A lone tryptophan, the only one in the chain, sat among the aliphatic side chains, aromatic rings and lysines of a helical surface on the target, a bromodomain-containing protein from Malvaceae.

The target sequence, possibly a single domain of that protein: MEAKDGTGYKNVREIYADVRLVFKNAMKYNDERHDVHIMAKTLLEKFEEKWLQLLPKVAEEEKRQVEDEAKSQIDMKLAQEAAHANMARELSNEQYVISS

The starting design, a 70-residue minibinder: SREELRRRARRILEFIRRAASRDGSSKSKFVRQVADQLEKMVDRPSREGMIEFLLEMAEVLAEVYRRFSQ

The predicted pose of the binder on its target:
Amino acid sequence: MEAKDGTGYKNVREIYADVRLVFKNAMKYNDERHDVHIMAKTLLEKFEEKWLQLLPKVAEEEKRQVEDEAKSQIDMKLAQEAAHANMARELSNEQYVISS
Amino acid sequence: SREELRRRARRILEFIRRAASRDGSSKSKFVRQVADQLEKMVDRPSREGMIEFLLEMAEVLAEVYRRFSQ
Repeated sequence: MEAKDGTGYKNVREIYADVRLVFKNAMKYNDERHDVHIMAKTLLEKFEEKWLQLLPKVAEEEKRQVEDEAKSQIDMKLAQEAAHANMARELSNEQYVISS
Repeated sequence: SREELRRRARRILEFIRRAASRDGSSKSKFVRQVADQLEKMVDRPSREGMIEFLLEMAEVLAEVYRRFSQ
């Protein structure tokens, strides 16, 4: 498991979903004219506003994370291939020296 | 720093929770529920930008509660 975000792997989308659910439930179970419903609606609106501001950063961060992971796998594969090639080269050289 | 931002967010959320625990109104119970949820999220290890977002949400919660507490 990669340490993409330290030990706190819960991403912002999970936070968004959890908080959104709290407000939605408050609105669902309280009448539109109730103070709790109005408070939850106000909080949800402000929360959605902040989420929209954060969203481009979240998308860019996710894209970068995917690219970094792909590059790391490619780098590891290339290192393994280089090690195999070097080992094959070393074995060939030993055989040649012994024959000569 | 991340830990400084966490401390600030916790401080705001604890202040809200204390203020909301002084009565048993539905508004106060709801505000405590939100503060508890946000505090759980602040305590999770996360990136600095995420903690800043949560700090902003704590400040919004305080402002909304103050308006509705009259």

Nobody measured binding here; both the structures and the outcomes were computed.

At the start, the binder's second helix laid Phe30, Val34 and Met41 against the target, with Phe30 reaching target Phe23, Ala26, Val36, Met39, Ala40 and Leu43. Its third helix added a hydrophobic stripe from Met50 to Phe68. Every replacement was made in the binder, on the running best, and was carried forward only if the mutant improved on it.

The first mutant combined Val31 to Asn with Phe53 to Pro, and was a far poorer predicted binder. It could not be placed reliably on the target. Val31 had only grazed target Met39, whereas Phe53 had rested on target Phe47, Lys50 and Leu54. Proline lacks a backbone hydrogen-bond donor and may have distorted helix 3, though the two replacements were not separated.

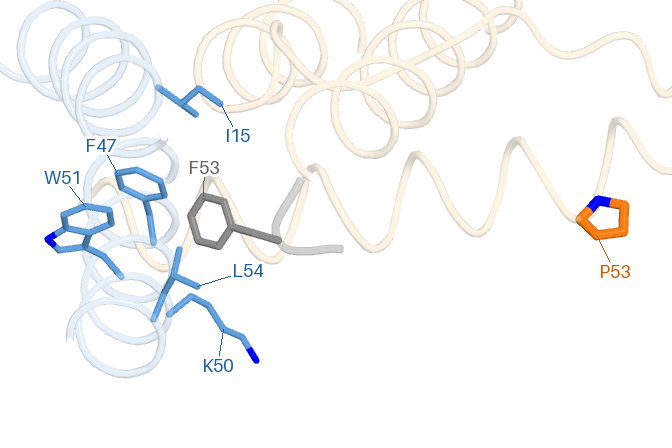
Phe53 to Pro, overlaid on the earlier pose, with the old side chain gray, the new one orange and target residues including Phe47, Trp51 and Leu54 blue. Throughout, dashed lines are the polar contacts of just the one model drawn; the text counts only contacts that most of the models share.

With Met41 to Lys, in helix 2, predicted binding was much weaker. The methionine had lain against target Ile15 and Val19, and no convincing complex emerged with lysine. A charge beside those nonpolar residues was plausibly more than this version of the interface could absorb.

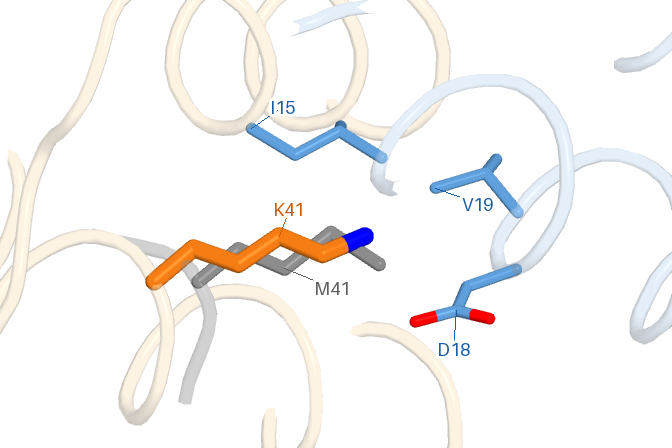
Met41 to Lys, overlaid on the earlier pose near target Ile15, Asp18 and Val19.

Met50 to Ala, in helix 3, gave a better predicted binder, which became the running best. Methionine had touched target Asn11 and Val12, and alanine kept only Val12. Elsewhere, binder Arg47 reached target Gln65, and target Phe47 exchanged its contact with binder Phe53 for one with Val60. The smaller side chain may have let the helix settle more comfortably.

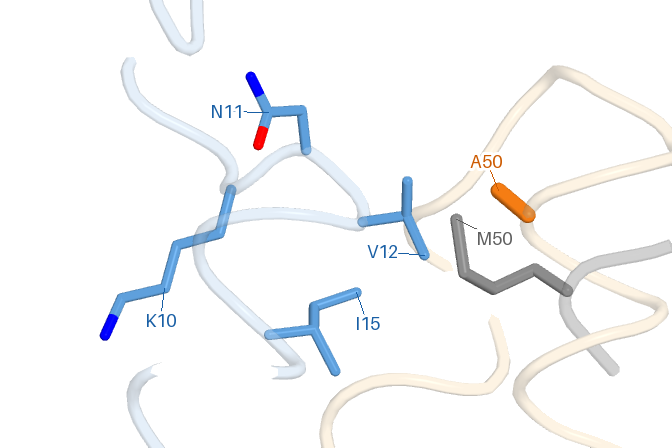
Met50 to Ala beside target Asn11, Val12 and Ile15.

A mutant carrying Lys27 to Gln and Phe53 to Trp was predicted to bind far more weakly, with no dependable binding arrangement. Lys27 had formed a salt bridge with target Asp35, and Phe53 had by now nestled among target Val12, Tyr16, Lys50, Trp51 and Leu54. Losing the charge, crowding that pocket with an indole, or both could have been responsible.

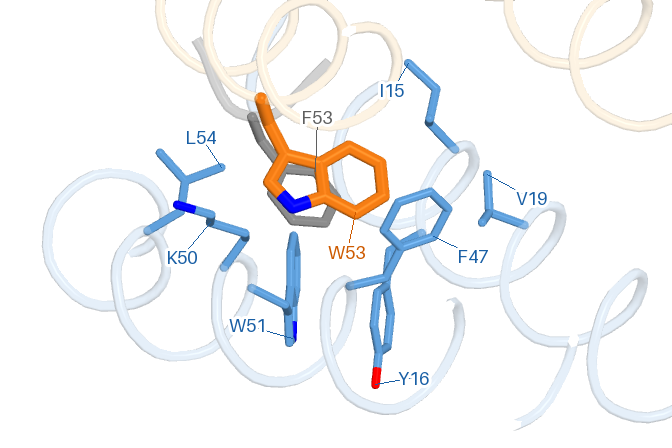
Phe53 to Trp among target Tyr16, Phe47, Trp51 and Leu54.

Met41 to Pro made a much poorer predicted binder. The methionine had leaned on target Ile15, and the mutant's position on the target was uncertain. Besides removing that side chain, proline probably disturbed helix 2.

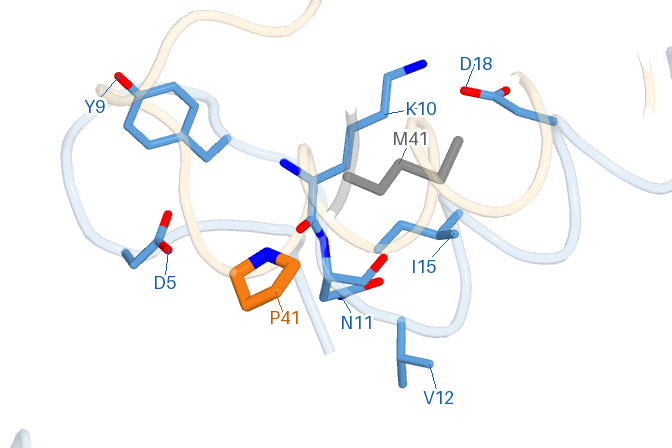
Met41 to Pro, overlaid on the earlier pose near target Tyr9, Ile15 and Asp18.

Predicted binding was weaker when Val31 to Trp came with Glu48 to Tyr. The tryptophan reached target Met39 and Leu43, but the tyrosine, early in helix 3, gave up a salt bridge with target Lys57 and merely brushed Lys10, Asn11 and Val12. Binder Arg47 and Gly49 also lost their hold on target Glu61. The added packing apparently did not repay those losses.

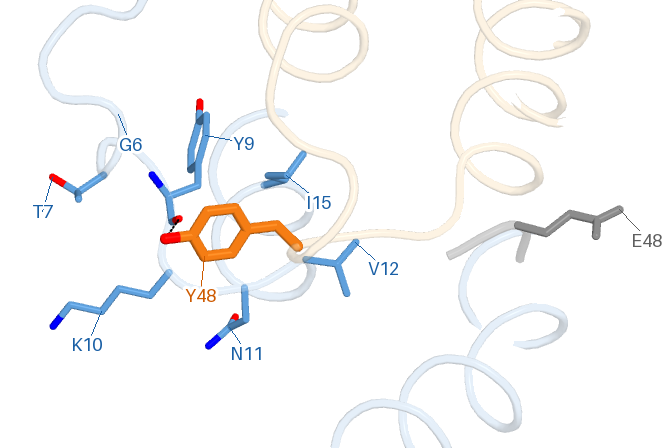
Glu48 to Tyr near target Lys10, Asn11 and Val12, with the old binder overlaid on the new pose.

Gly49 to Leu and Arg67 to Glu, at opposite ends of helix 3, gave a mutant predicted to bind more tightly, and both were kept. Glycine had offered a backbone hydrogen bond to target Glu61; leucine lay against target Leu54, Lys57, Val58 and Glu61, and is also a better helix former. The glutamate scarcely touched target Lys46, but it removed a positive charge from beside that lysine, which binder Glu63 now contacted. Either new packing or relieved repulsion could explain the gain.

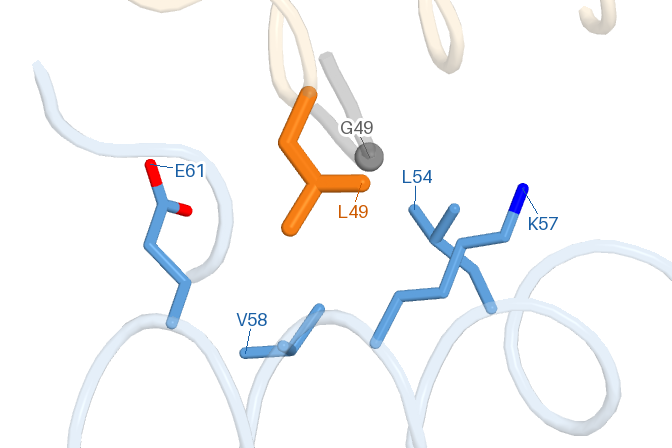
Gly49 to Leu against target Leu54, Lys57, Val58 and Glu61.

Leu61 to Val left predicted binding essentially unchanged. Both side chains reached target Leu43 from helix 3, so a shorter aliphatic group seemed sufficient, even though binder Glu63 slipped away from target Lys46.

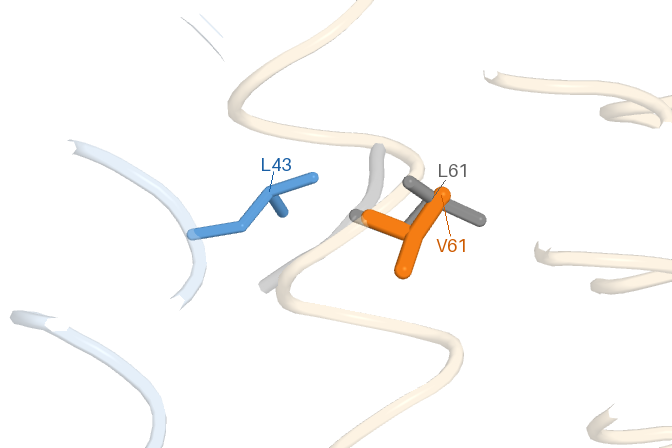
Leu61 to Val beside target Leu43.

Pairing Leu49 to Tyr with Val60 to Ile produced a comparable predicted binder. Tyrosine covered the same target residues as leucine, while isoleucine added target Phe47 to the valine's contacts with Lys46 and Lys50. These helix 3 positions appeared to have room for larger side chains without a net reward.

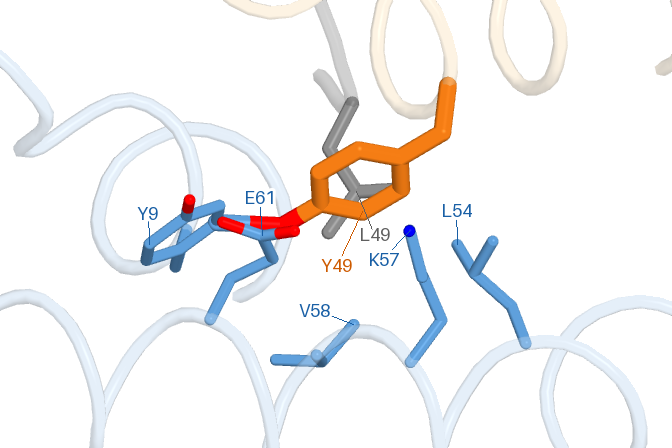
Leu49 to Tyr against target Leu54, Lys57, Val58 and Glu61.

The mutant with Met41 to Leu and Met57 to Trp was predicted to bind more weakly. Leucine kept target Tyr9 but lost Val19. In the middle of helix 3, tryptophan extended beyond the methionine's partner, target Phe47, to Val19 and Phe23. Its bulk may have strained the fit despite the wider reach, although the leucine could also have been at fault.

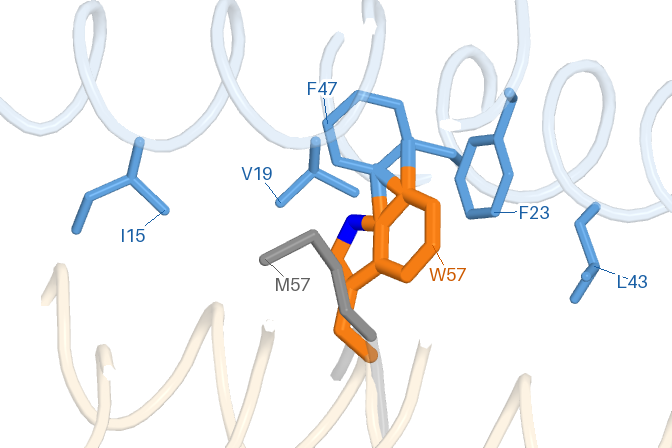
Met57 to Trp among target Val19, Phe23 and Phe47.

Arg10 to Leu together with Met41 to Lys made little difference to predicted binding. Position 10, in helix 1, had no lasting contact with the target either way. Where methionine had touched target Tyr9 and Val19, lysine ran along Ile15 and Val19 and formed a salt bridge with target Asp18. Its earlier cost therefore seemed to depend on context: the replacements kept since then, or Leu10, may have helped accommodate it.

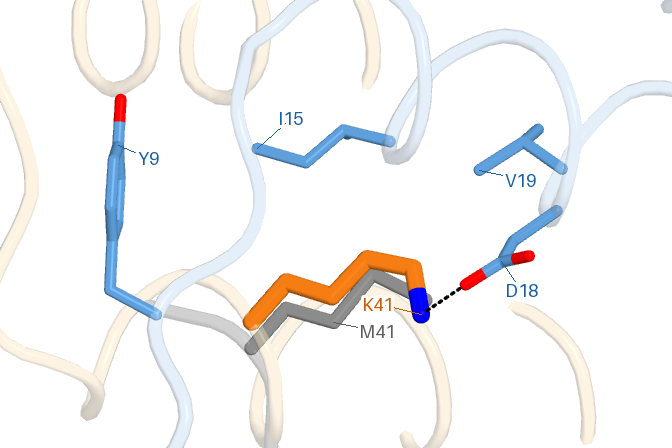
Met41 to Lys near target Tyr9, Ile15, Asp18 and Val19.

With Gln37 to Asn and Phe68 to Met, the design was predicted to bind about as tightly as the running best. Either amide in helix 2 only skimmed target Val22. Near the end of helix 3, methionine retained target Ile38 and Met39 but lost Thr42, suggesting that this patch did not require an aromatic ring.

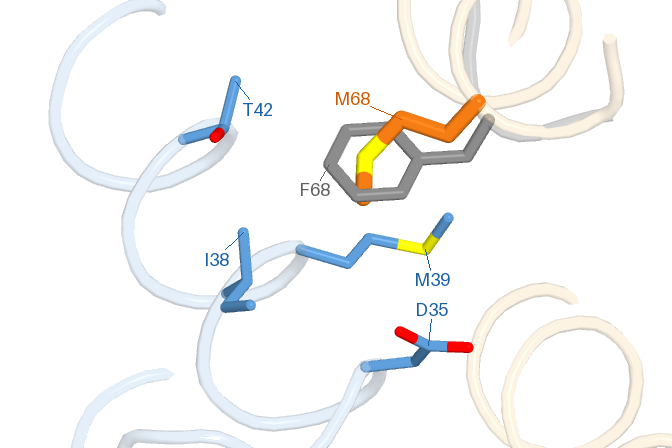
Phe68 to Met beside target Ile38, Met39 and Thr42.

Arg47 to Gly and Met57 to Thr made predicted binding stronger, and this mutant became the running best. The arginine, in the loop before helix 3, had formed a salt bridge with target Glu61, whereas glycine made no persistent contact. Threonine kept the methionine's contact with target Phe47, and binder Phe53 regained target Lys50. The contacts did not readily explain the gain; a freer loop or less bulk at position 57 might have helped.

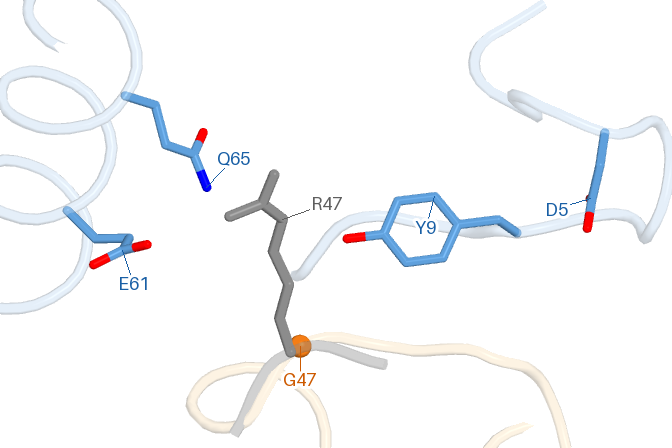
Arg47 to Gly near target Tyr9, Glu61 and Gln65.

Phe53 to Glu was neither a better nor a poorer predicted binder. The ring had touched target Val12, Ile15, Tyr16, Phe47, Lys50, Trp51 and Leu54, and glutamate retained Val12, Phe47, Trp51 and Leu54. A carboxylate is normally costly in such nonpolar surroundings, and the contacts left this tolerance unexplained.

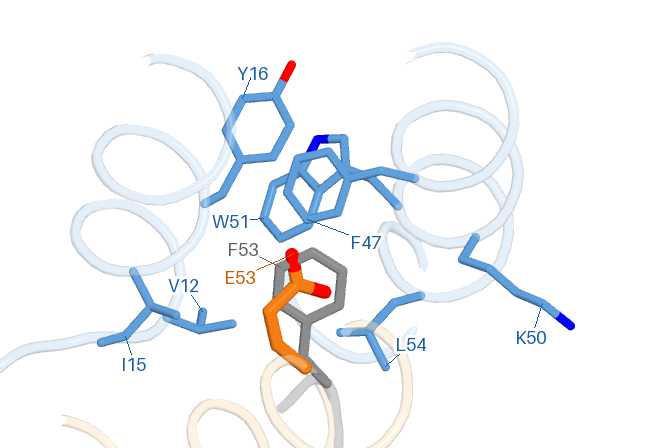
Phe53 to Glu among target Val12, Phe47, Trp51 and Leu54.

Combining Leu38 to Gln with Ala50 to Arg yielded a poorer predicted binder. Glutamine lost the leucine's faint contact with target Val19. In place of the alanine's contact with target Val12, arginine reached Ile15 and hydrogen-bonded to the backbone of target Tyr9. The result fitted a preference for a small residue at position 50, though a polar residue at 38 might also have loosened the binder's own packing.

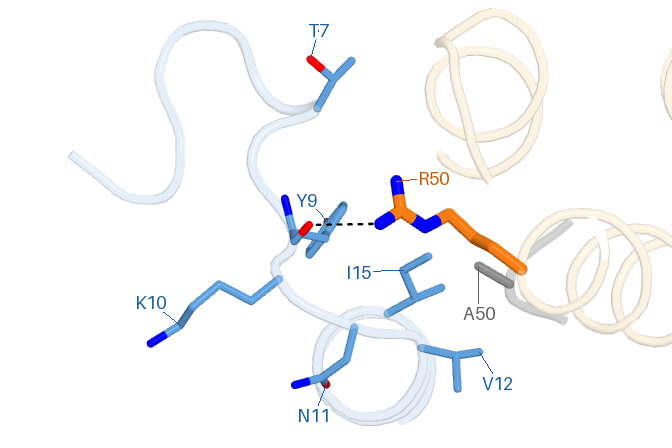
Ala50 to Arg near target Tyr9, Val12 and Ile15.

After Lys27 to Val and Thr57 to Tyr, predicted binding was weaker. Valine kept target Met39 and added Asp35. Tyrosine spread from target Phe47 to Phe23 and Leu43, hydrogen-bonding to the latter's backbone. Meanwhile binder Phe53 lost target Tyr16, and binder Glu63 lost its salt bridge with target Lys46. As with tryptophan, a large ring at 57 may have gained local contacts at the expense of others, but it was again not tested alone.

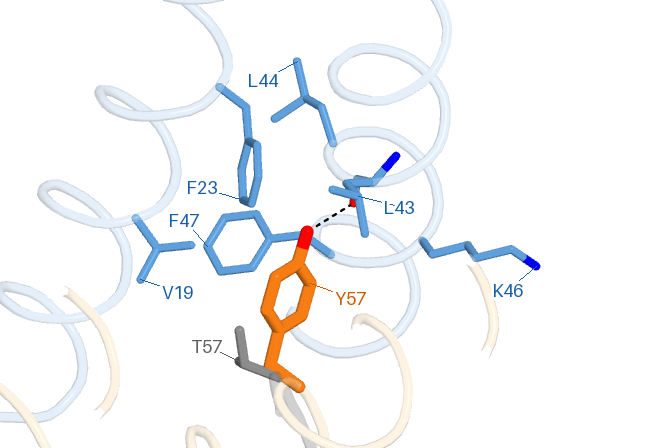
Thr57 to Tyr among target Phe23, Leu43 and Phe47.

Pro45 to Phe with Phe53 to Leu left predicted binding about where it was. The loop proline had stayed largely clear of the target, while phenylalanine found target Asn11 and Ile15. Leucine preserved all of Phe53's partners except target Lys50, which binder Glu56 engaged in a salt bridge. An aliphatic side chain seemed adequate for the pocket.

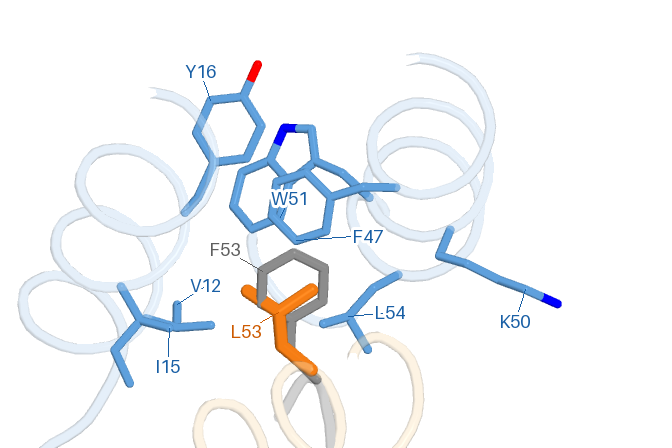
Phe53 to Leu among target Tyr16, Phe47, Trp51 and Leu54.

The mutant bearing Ser26 to Pro and Ser46 to Asp was a similar predicted binder to the running best. Proline exchanged a glancing contact with target Val36 for packing against His34, and the loop aspartate only just reached target Tyr9. This proline sat at the beginning of helix 2, where its ring is generally easier to accommodate than deeper in a helix.

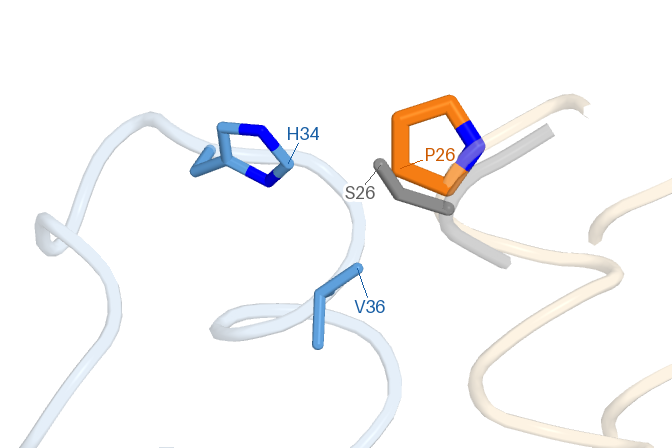
Ser26 to Pro beside target His34 and Val36.

Phe30 to His and Glu63 to Phe gave a design predicted to bind far more weakly, and no trustworthy complex was obtained. Phe30 had sat against target Ala26, Val36, Ala40 and Leu43, a nonpolar patch probably ill suited to histidine. Replacing Glu63 also removed the salt bridge with target Lys46, so the loss could not be assigned to either replacement alone.

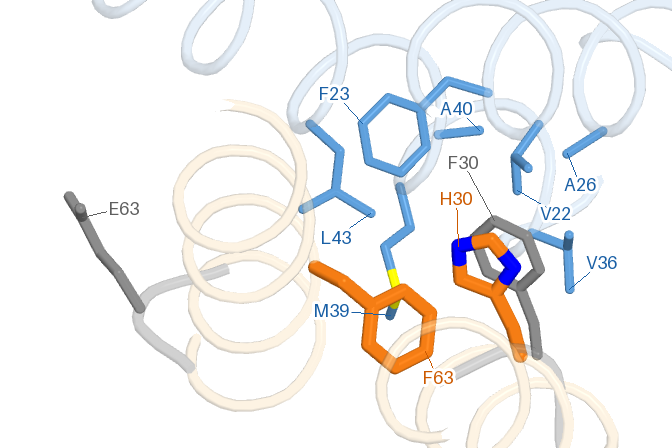
Phe30 to His and Glu63 to Phe, overlaid on the earlier pose with target Ala26, Val36, Ala40 and Leu43.

The best design overall carried Arg47 to Gly, Gly49 to Leu, Met50 to Ala, Met57 to Thr and Arg67 to Glu. It was a far better predicted binder than the start, with a confidently modelled interface.

Its sequence: SREELRRRARRILEFIRRAASRDGSSKSKFVRQVADQLEKMVDRPSGELAIEFLLETAEVLAEVYREFSQ

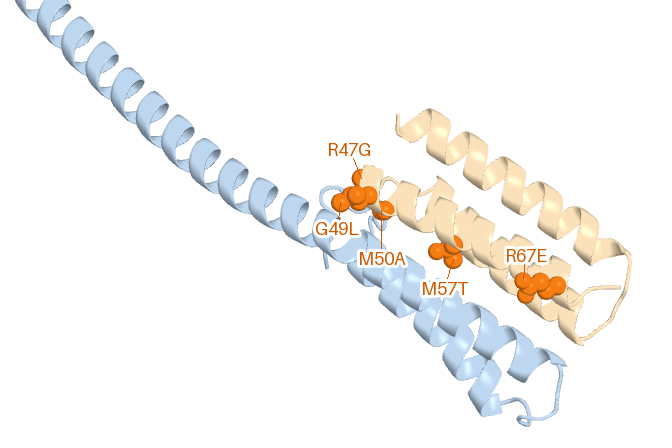
The final complex, with the target pale blue, the binder pale orange and side chains that differ from the start as orange spheres.

The predictions favored a binder that presented a mostly hydrophobic face on two helices. On helix 2, Phe30 covered the patch around target Val36 and Ala40, with binder Val34 on target Phe23 and binder Met41 on target Val19. On helix 3, Leu49 lay by target Val58, Phe53 occupied the pocket beside target Trp51, and binder Val60, Leu61, Val64 and Phe68 followed the target helix spanning Ile38 to Lys50. Exact identity often mattered little: mutants with Tyr49, Leu53, Ile60, Val61 or Met68 held level, as did the one with Glu53.

Small side chains were favored facing target Val12 and Phe47, clearly for alanine at binder position 50 and more tentatively for threonine at 57. Acidic residues appeared to suit the flanking lysines, with binder Glu52 paired to target Lys57 and binder Glu63 and Glu67 near target Lys46. The predictions argued against proline at 41 and, on the evidence of paired replacements, against proline or tryptophan at 53, arginine at 50, large rings at 57, and giving up Phe30 and Glu63 together. Lysine at 41 was a risk that depended on the rest of the design, and reaching more of the target with a larger side chain did not by itself mean tighter predicted binding.